# Antibody variants against a Nocardia glyoxalase-like domain-containing protein

The target was a glyoxalase-like domain-containing protein from Nocardia.

Target sequence: MTSGDQPPAEERHGDEIASIRDQLRSIEDTAGAGYRVVREPNPPYGWNLVDPTGVVVCSGPLDRLELWVTRRNTESGQ

Starting antibody Fv, numbered sequentially along each chain: VH: QVQLVQSGAEVKKPGASVKVSCKASGYTFTSYYIHWVRQAPGQGLEWMGYIDPKKGEAKYNEKFKGKATMTSDTSASTAYMELSSLRSDDTAVYYCARARFPTEPFDYWGQGTTVTVSS VL: DIVMTQSPSTLSASVGDRVTITCKASQSVILMLAWYQQKPGKAPKLLISSIDELQSGVPSRFSGSGSGTEFTLTISSLQPDDFATYFCQQTYSEPLTFGQGTKLEIK

In silico complex, binder last:
């Protein structure tokens, strides 16, 4: 199926939101039980990865949080 | 049964101060932020700020800096908000509400405290 | 500040009607959108978080939808208990802000 037609702007916003929901869920699942990804509502904004004890272990854009959990899991697999 | 119980209604004159309490029960007090929200008569909801009871640190909506002071007493599981230099346009219902994180919605609310400022 | 604008300001409806309330954000709030119900003389009650996630104990006739800057609260079959004022809220950026409210009245 070719991508010749672009969806309407509102539909593309919905695709972005669904992608963000999936990314948030994926980070939390990979991080493990009790971890939460929480929005930072003040500058510089971004996201906080909060461990089960309430400690922020990584902050920044979602891609940085993904890298952090992947690196942690690779290192603990050692 | 999570519960937030606020202090009773207050009638004050302009220039006075008032301190509203919000006593929490049914959960670990230091695990949740306590937000304060005001509602002027016939008006909508306005976020004033929050207190982090674990750290004892408050964050204010810029509009209310200098007007509101938010504190907590962890031994009493109670949050407080003091309003200073009251004016007639401070007349409102003031609610406390809890949230797990500052960017999450408020799942439990106090019953509200009516503050009336009149000459 | 992110401005949340609700429409309509007042809505008259009958028991059994399907009603829709809209909330428009002045910029994207991603998933950080909640809905509250408030009855006269009572505190607000959280109905929906994250656009479409119903809180425990909220009847399934309530649903949320939307994306980006436009959101809706829908009541599929209005019940007598549903006559109230409804508020949307964003928690994406401080200051946290609410819509001005939509009063749902019995026709």
């Amino acid at each position: 199926m070719t991508s010749g037609d672009q969806p309407p702007a509102e539909e593309r916003h919905g695709d972005e939101i669904a992608s963000i929901r999936d990314q948030l869920r994926s980070i939390e699942d990979t991080a493990g039980a009790g971890y939460r990804v929480v929005r930072e509502p003040n500058p510089p904004y971004g996201w906080n990865l909060v461990d089960p004890t309430g400690v922020v272990v990584c902050s920044g854009p979602l891609d940085r949080l993904e890298l952090w959990v992947t690196r942690r899991n690779t290192e603990s697999g050692q | 049964q999570v519960q937030l119980v606020q202090s009773g209604a207050e009638v004050k004159k302009p220039g006075a101060s008032v301190k509203v309490s919000c006593k929490a029960s049914g959960y670990t007090f230091t695990s949740y932020y306590i937000h304060w929200v005001r509602q002027a008569p016939g008006q909508g909801l306005e976020w004033m700020g929050y207190i982090d009871p674990k750290k004892g640190e408050a964050k204010y909506n810029e509009k209310f800096k200098g007007k509101a002071t938010m504190t907590s007493d962890t031994s009493a599981s109670t949050a407080y908000m003091e309003l200073s230099s009251l004016r007639s346009d401070d007349t409102a219902v003031y609610y406390c509400a809890r949230a797990r994180f500052p960017t999450e919605p408020f799942d439990y609310w106090g019953q509200g405290t009516t503050v009336t400022v009149s000459s | 500040d992110i401005v949340m604008t609700q429409s309509p300001s007042t809505l008259s409806a009958s028991v059994g009607d399907r009603v829709t309330i809209t909330c428009k954000a002045s910029q994207s709030v991603i998933l950080m959108l909640a809905w509250y119900q408030q009855k006269p003389g009572k505190a607000p009650k959280l109905l929906i978080s994250s656009i479409d996630e119903l809180q425990s104990g909220v009847p399934s006739r309530f649903s949320g939808s939307g994306s980006g800057t436009e959101f809706t609260l829908t009541i599929s079959s209005l019940q007598p208990d549903d006559f109230a004022t409804y508020f949307c809220q964003q928690t994406y950026s401080e200051p946290l802000t609410f819509g001005q409210g939509t009063k749902l009245e019995i026709k």

All structures and binding effects here were predicted by computation, and experiments might show something different.

## The CDR3 loops around R39

The first candidate combined H:T103L and L:Y92D (H: and L: mark the heavy and light chains; target residues have no prefix). H:T103 had hydrogen-bonded to the R39 backbone and rested against R39 and P41, while L:Y92 lay against R39 and hydrogen-bonded to it through backbone and side chain. Predicted binding was far weaker. No reliable pose emerged, so contacts could not explain the loss.

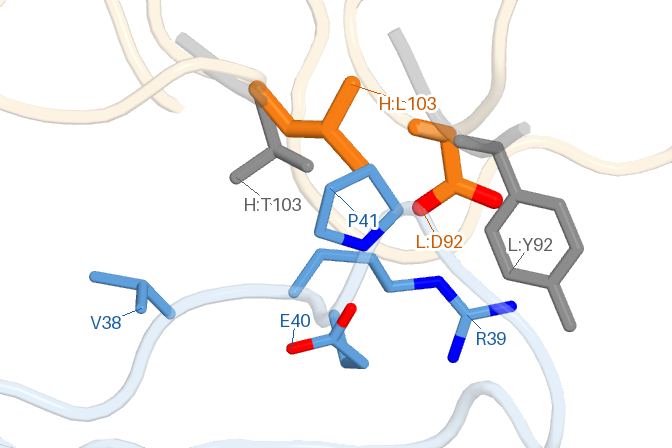
L:Y92D and H:T103L, with old side chains gray, new ones orange, and target residues V38, R39, E40 and P41 blue. The close-ups each come from a single predicted structure, whose polar contacts are dashed; only those that persist from model to model count as bonds in the text.

Next, H:T103I accompanied H:F101N, which replaced a ring lying across R36, V38 and V50. The predicted loss was large, and the antibody could not be placed with confidence. Losing either the ring's packing or the threonine's hydrogen bond might have been responsible.

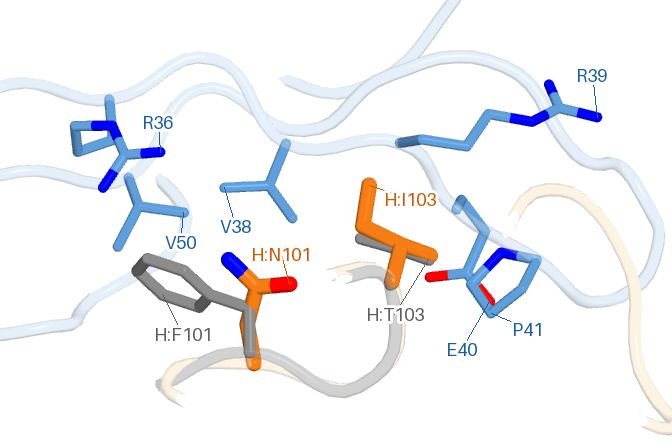
H:T103I and H:F101N, laid onto the earlier pose, near R36, V38, R39, P41 and V50.

H:T103W and L:Y92Q again altered the residues holding R39. Predicted affinity was much lower. The pose was uncertain, though tryptophan may have been too bulky for the threonine's place.

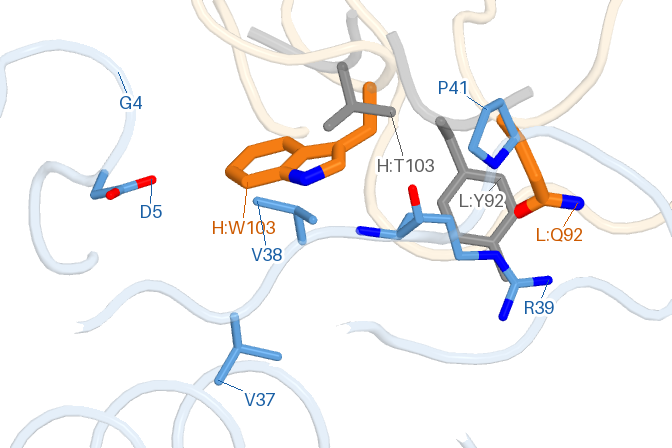
H:T103W and L:Y92Q near V37, V38, R39 and P41.

## CDR-L1 and the helix

L:L31I exchanged a leucine that sat against I17 and R21 on the target's helix. Predicted binding was essentially unchanged, and the starting design remained the template, the best so far on which each candidate was built. Isoleucine touched the same residues, suggesting that either aliphatic shape suited this patch.

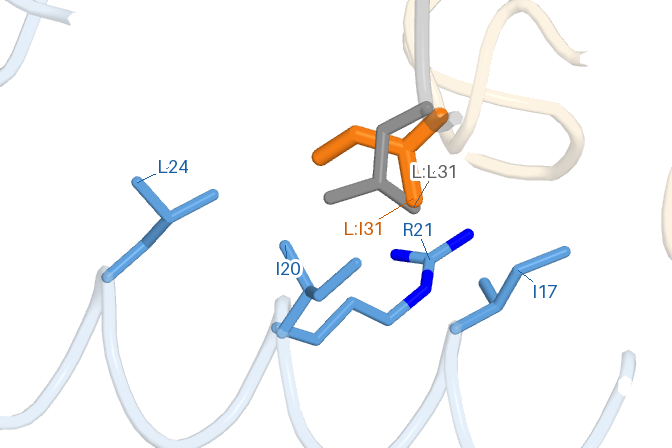
L:L31I beside I17, I20, R21 and L24.

## The strand and loop from R36 to Y45

H:T103E and L:Y92L put an acid in place of the threonine on R39 and P41, and a leucine in place of the tyrosine on R39. The pair was predicted to be very harmful. Glutamate might seem a natural partner for arginine, but there was no trustworthy pose to support that pairing.

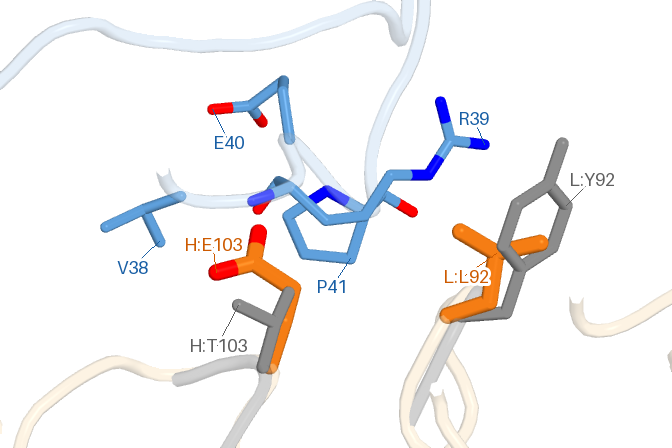
L:Y92L and H:T103E, laid onto the earlier pose, near V38, R39, E40 and P41.

At the same R39 contacts, H:T103Y introduced a ring and L:Y92F removed a hydroxyl. A large predicted loss followed, again without a settled pose. Phenylalanine was the more conservative change, which cast suspicion on H:103 without proving it responsible.

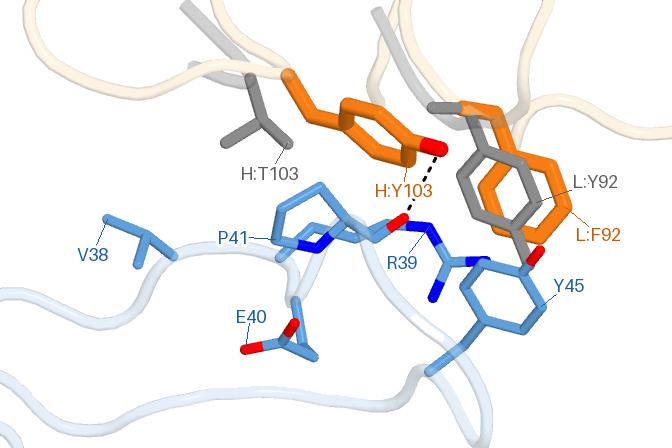
H:T103Y and L:Y92F near V38, R39, P41 and Y45.

L:Y92N alone replaced the tyrosine lying on R39 with a small amide. Predicted binding was far stronger, and this candidate became the template. Asparagine hydrogen-bonded to R39 without the ring's packing or the backbone bond, so a compact polar group probably fitted better beside the arginine. The earlier swaps here had all come with a change at H:T103, which could have masked any benefit.

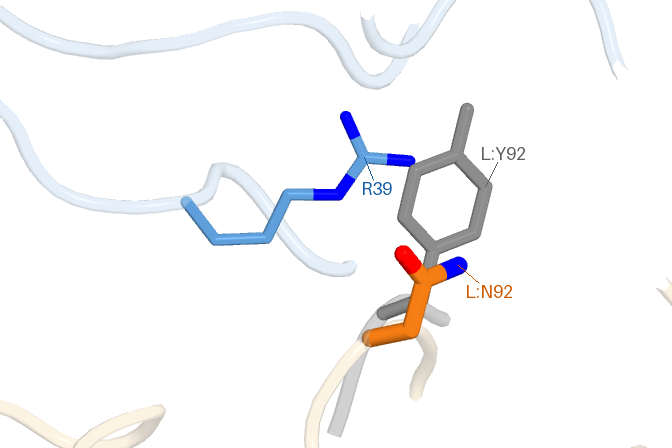
L:Y92N beside R39.

The next candidate paired H:F101E, removing the ring from R36, V38 and V50, with L:N92S, shortening the hydrogen-bond partner of R39. Predicted affinity was higher, and both swaps were carried forward. H:E101 formed a salt bridge with R36 and still touched V38, while L:S92 bonded to R39 through its backbone as well as its side chain. Either could have supplied the gain.

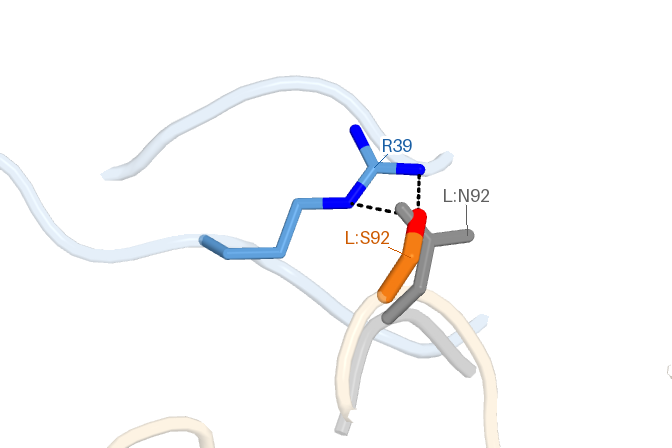
L:N92S beside R39.

H:E101F then traded that salt-bridging glutamate back for the ring, alongside L:S93Q, at a serine that had only grazed P41 and Y45. The result was a further predicted gain, and both entered the template. H:F101 again covered R36, V38 and V50, L:Q93 leaned on Y45 and hydrogen-bonded to it, and L:L31 regained contact with I17. Glutamine's longer reach plausibly helped. Since H:101 had changed in opposite directions in successive gains, each time with a partner, its own preference stayed unresolved.

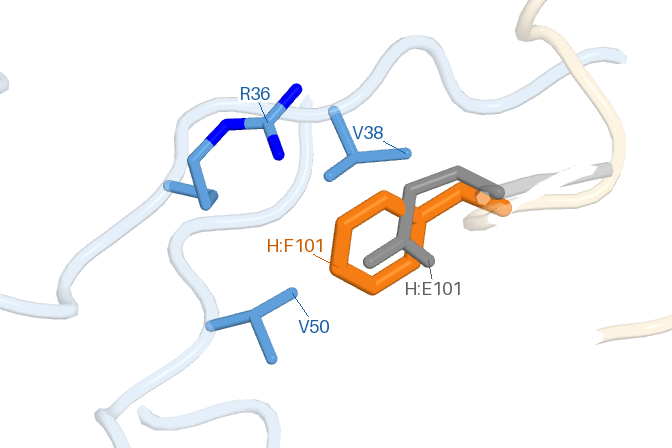
H:E101F beside R36, V38 and V50.

## The light chain around R21

L:S50D placed an acid where serine had made a backbone hydrogen bond to R21. Predicted binding was much weaker. The antibody adopted a different pose, with L:D50 forming a salt bridge to R64. L:D52 and L:E53 already paired with R21 in the template, so more negative charge nearby may have disfavored that arrangement.

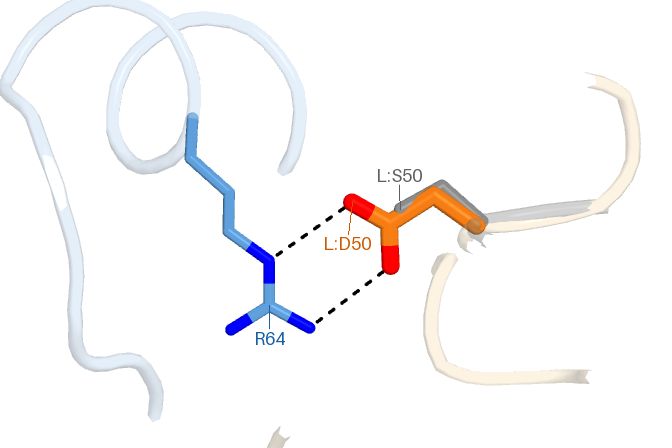
L:S50D near R64, with the old binder laid onto the new pose.

L:L31Q made the contact with I17 and R21 polar, while H:T103Y replaced the threonine on R39 and P41. Together they brought a large predicted loss. No dependable pose was available to explain it, although it resembled the earlier candidates lacking H:T103.

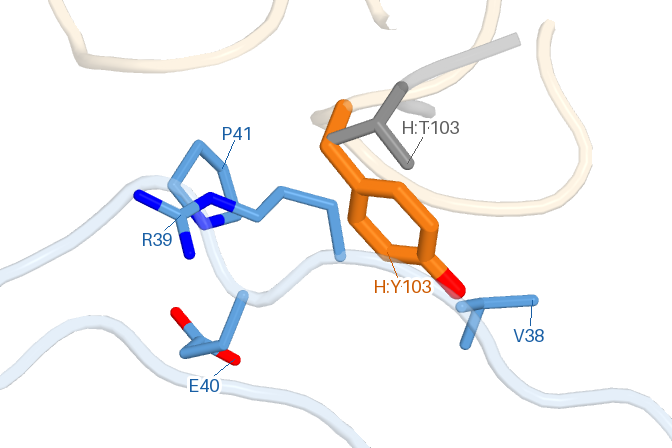
H:T103Y near V38, R39, E40 and P41.

## The heavy chain around R36 and N42

H:F101Y added a hydroxyl to the ring over R36, V38 and V50. It was predicted to be harmless but offered no advantage, so the template stood. Tyrosine kept R36 and V38, though not V50, suggesting that the ring still did most of its job.

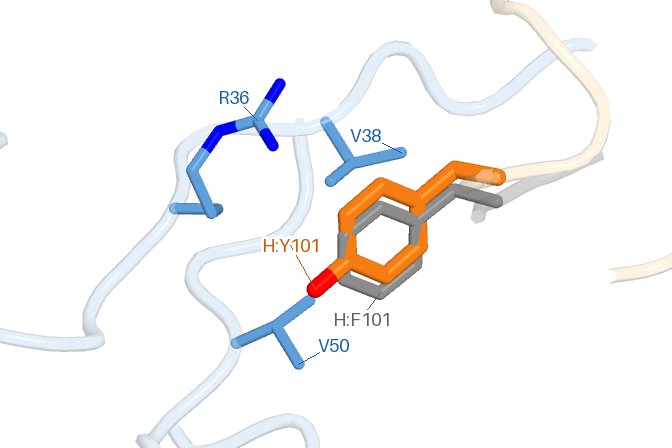
H:F101Y beside R36, V38 and V50.

The same swap was then combined with H:K59N, at a lysine hydrogen-bonded to N42. Predicted affinity stayed about level, and neither swap was kept. H:N59 made no lasting contact, so the lysine's bond appeared dispensable. This time H:Y101 reached V50 as well as R36 and V38.

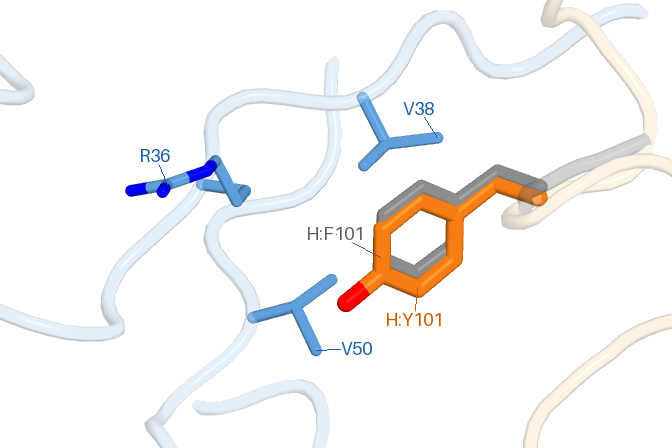
H:F101Y with R36, V38 and V50.

H:F101R put a positive charge in place of the ring on R36, V38 and V50, and H:T103V replaced the threonine's hydroxyl, beside R39, with a methyl. Predicted affinity was far lower. H:R101 touched V38 but sat close to the like-charged R36, while valine kept the packing on R39 and P41 without the hydrogen bond. Repulsion and the missing bond were both plausible causes.

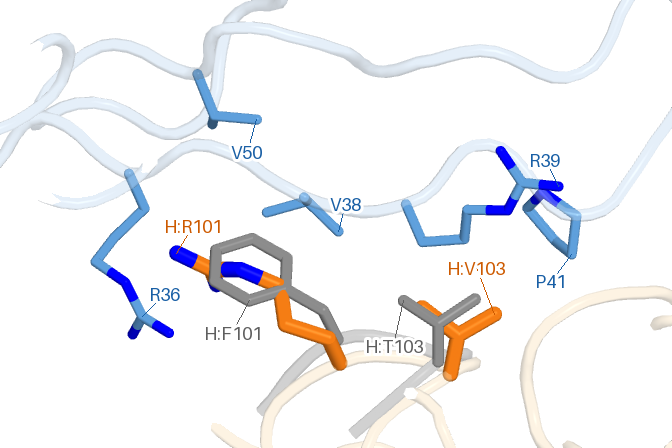
H:T103V and H:F101R near R36, V38, R39, P41 and V50.

## CDR-L3 at P41 and N42

L:S92T enlarged the serine bonded to R39, and L:E94G removed a side chain that had rested on P41 and N42 and hydrogen-bonded to N42. This combination was predicted to be very harmful. Threonine preserved the bonds to R39, whereas glycine retained only the backbone-to-backbone bond with P41. That pointed toward the lost glutamate contacts or a more flexible loop, though neither swap was tested alone.

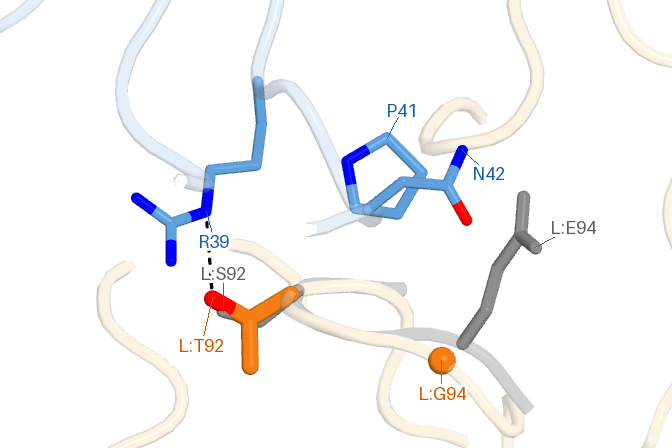
L:S92T and L:E94G near R39, P41 and N42.

L:L31W and L:E94Y put aromatic rings in place of the leucine on I17 and R21 and the glutamate on P41 and N42. Predicted binding came out far weaker. Tryptophan spread over I17, I20, R21, L24 and W47, and tyrosine kept the packing and backbone bond but lost the hydrogen bond to N42. Nearby, L:I30 left I20 and met R39, and L:S92 lost its side-chain bond to R39. The added bulk may have disturbed more than it contributed.

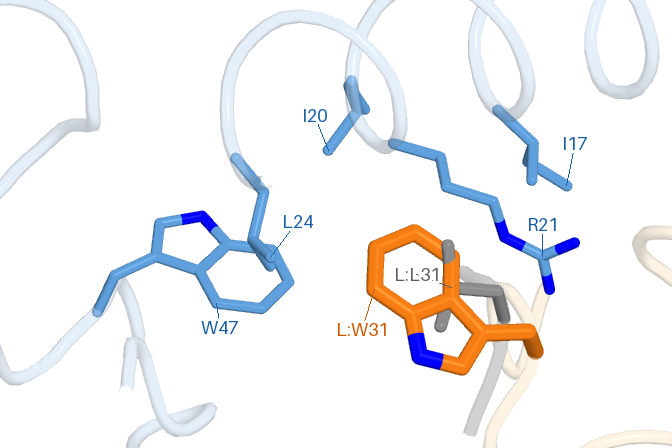
L:L31W among I17, I20, R21, L24 and W47.

## The whole interface

The best design was the template carrying L:Y92S and L:S93Q relative to the start, with H:F101 restored. Its predicted binding was far stronger than the starting design's, and its interface was modelled with confidence.

Final sequence: VH: QVQLVQSGAEVKKPGASVKVSCKASGYTFTSYYIHWVRQAPGQGLEWMGYIDPKKGEAKYNEKFKGKATMTSDTSASTAYMELSSLRSDDTAVYYCARARFPTEPFDYWGQGTTVTVSS VL: DIVMTQSPSTLSASVGDRVTITCKASQSVILMLAWYQQKPGKAPKLLISSIDELQSGVPSRFSGSGSGTEFTLTISSLQPDDFATYFCQQTSQEPLTFGQGTKLEIK

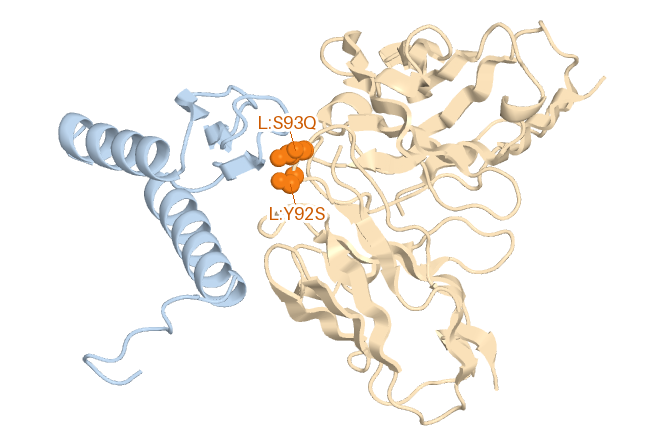
The final complex, with the target pale blue, the binder pale orange, and side chains that differ from the start as orange spheres.

The predictions favored small polar side chains around R39: threonine at H:103 and serine or asparagine at L:92. Every candidate replacing H:T103 suffered a large predicted loss, although each carried another swap. Along the adjoining loop, they favored glutamine at L:93 reaching Y45 and glutamate at L:94 against P41 and N42, again on evidence from paired swaps.

At H:101, phenylalanine or tyrosine suited the R36, V38 and V50 patch, and glutamate also appeared in an improved candidate. On the helix, leucine or isoleucine served at L:31, with L:D52 and L:E53 pairing with R21 and serine retained at L:50. The predictions argued against aspartate at L:50 and, less directly, against positive charge facing R36, glycine or tyrosine at L:94, and bulk at L:31 that added packing while neighboring hydrogen bonds were lost.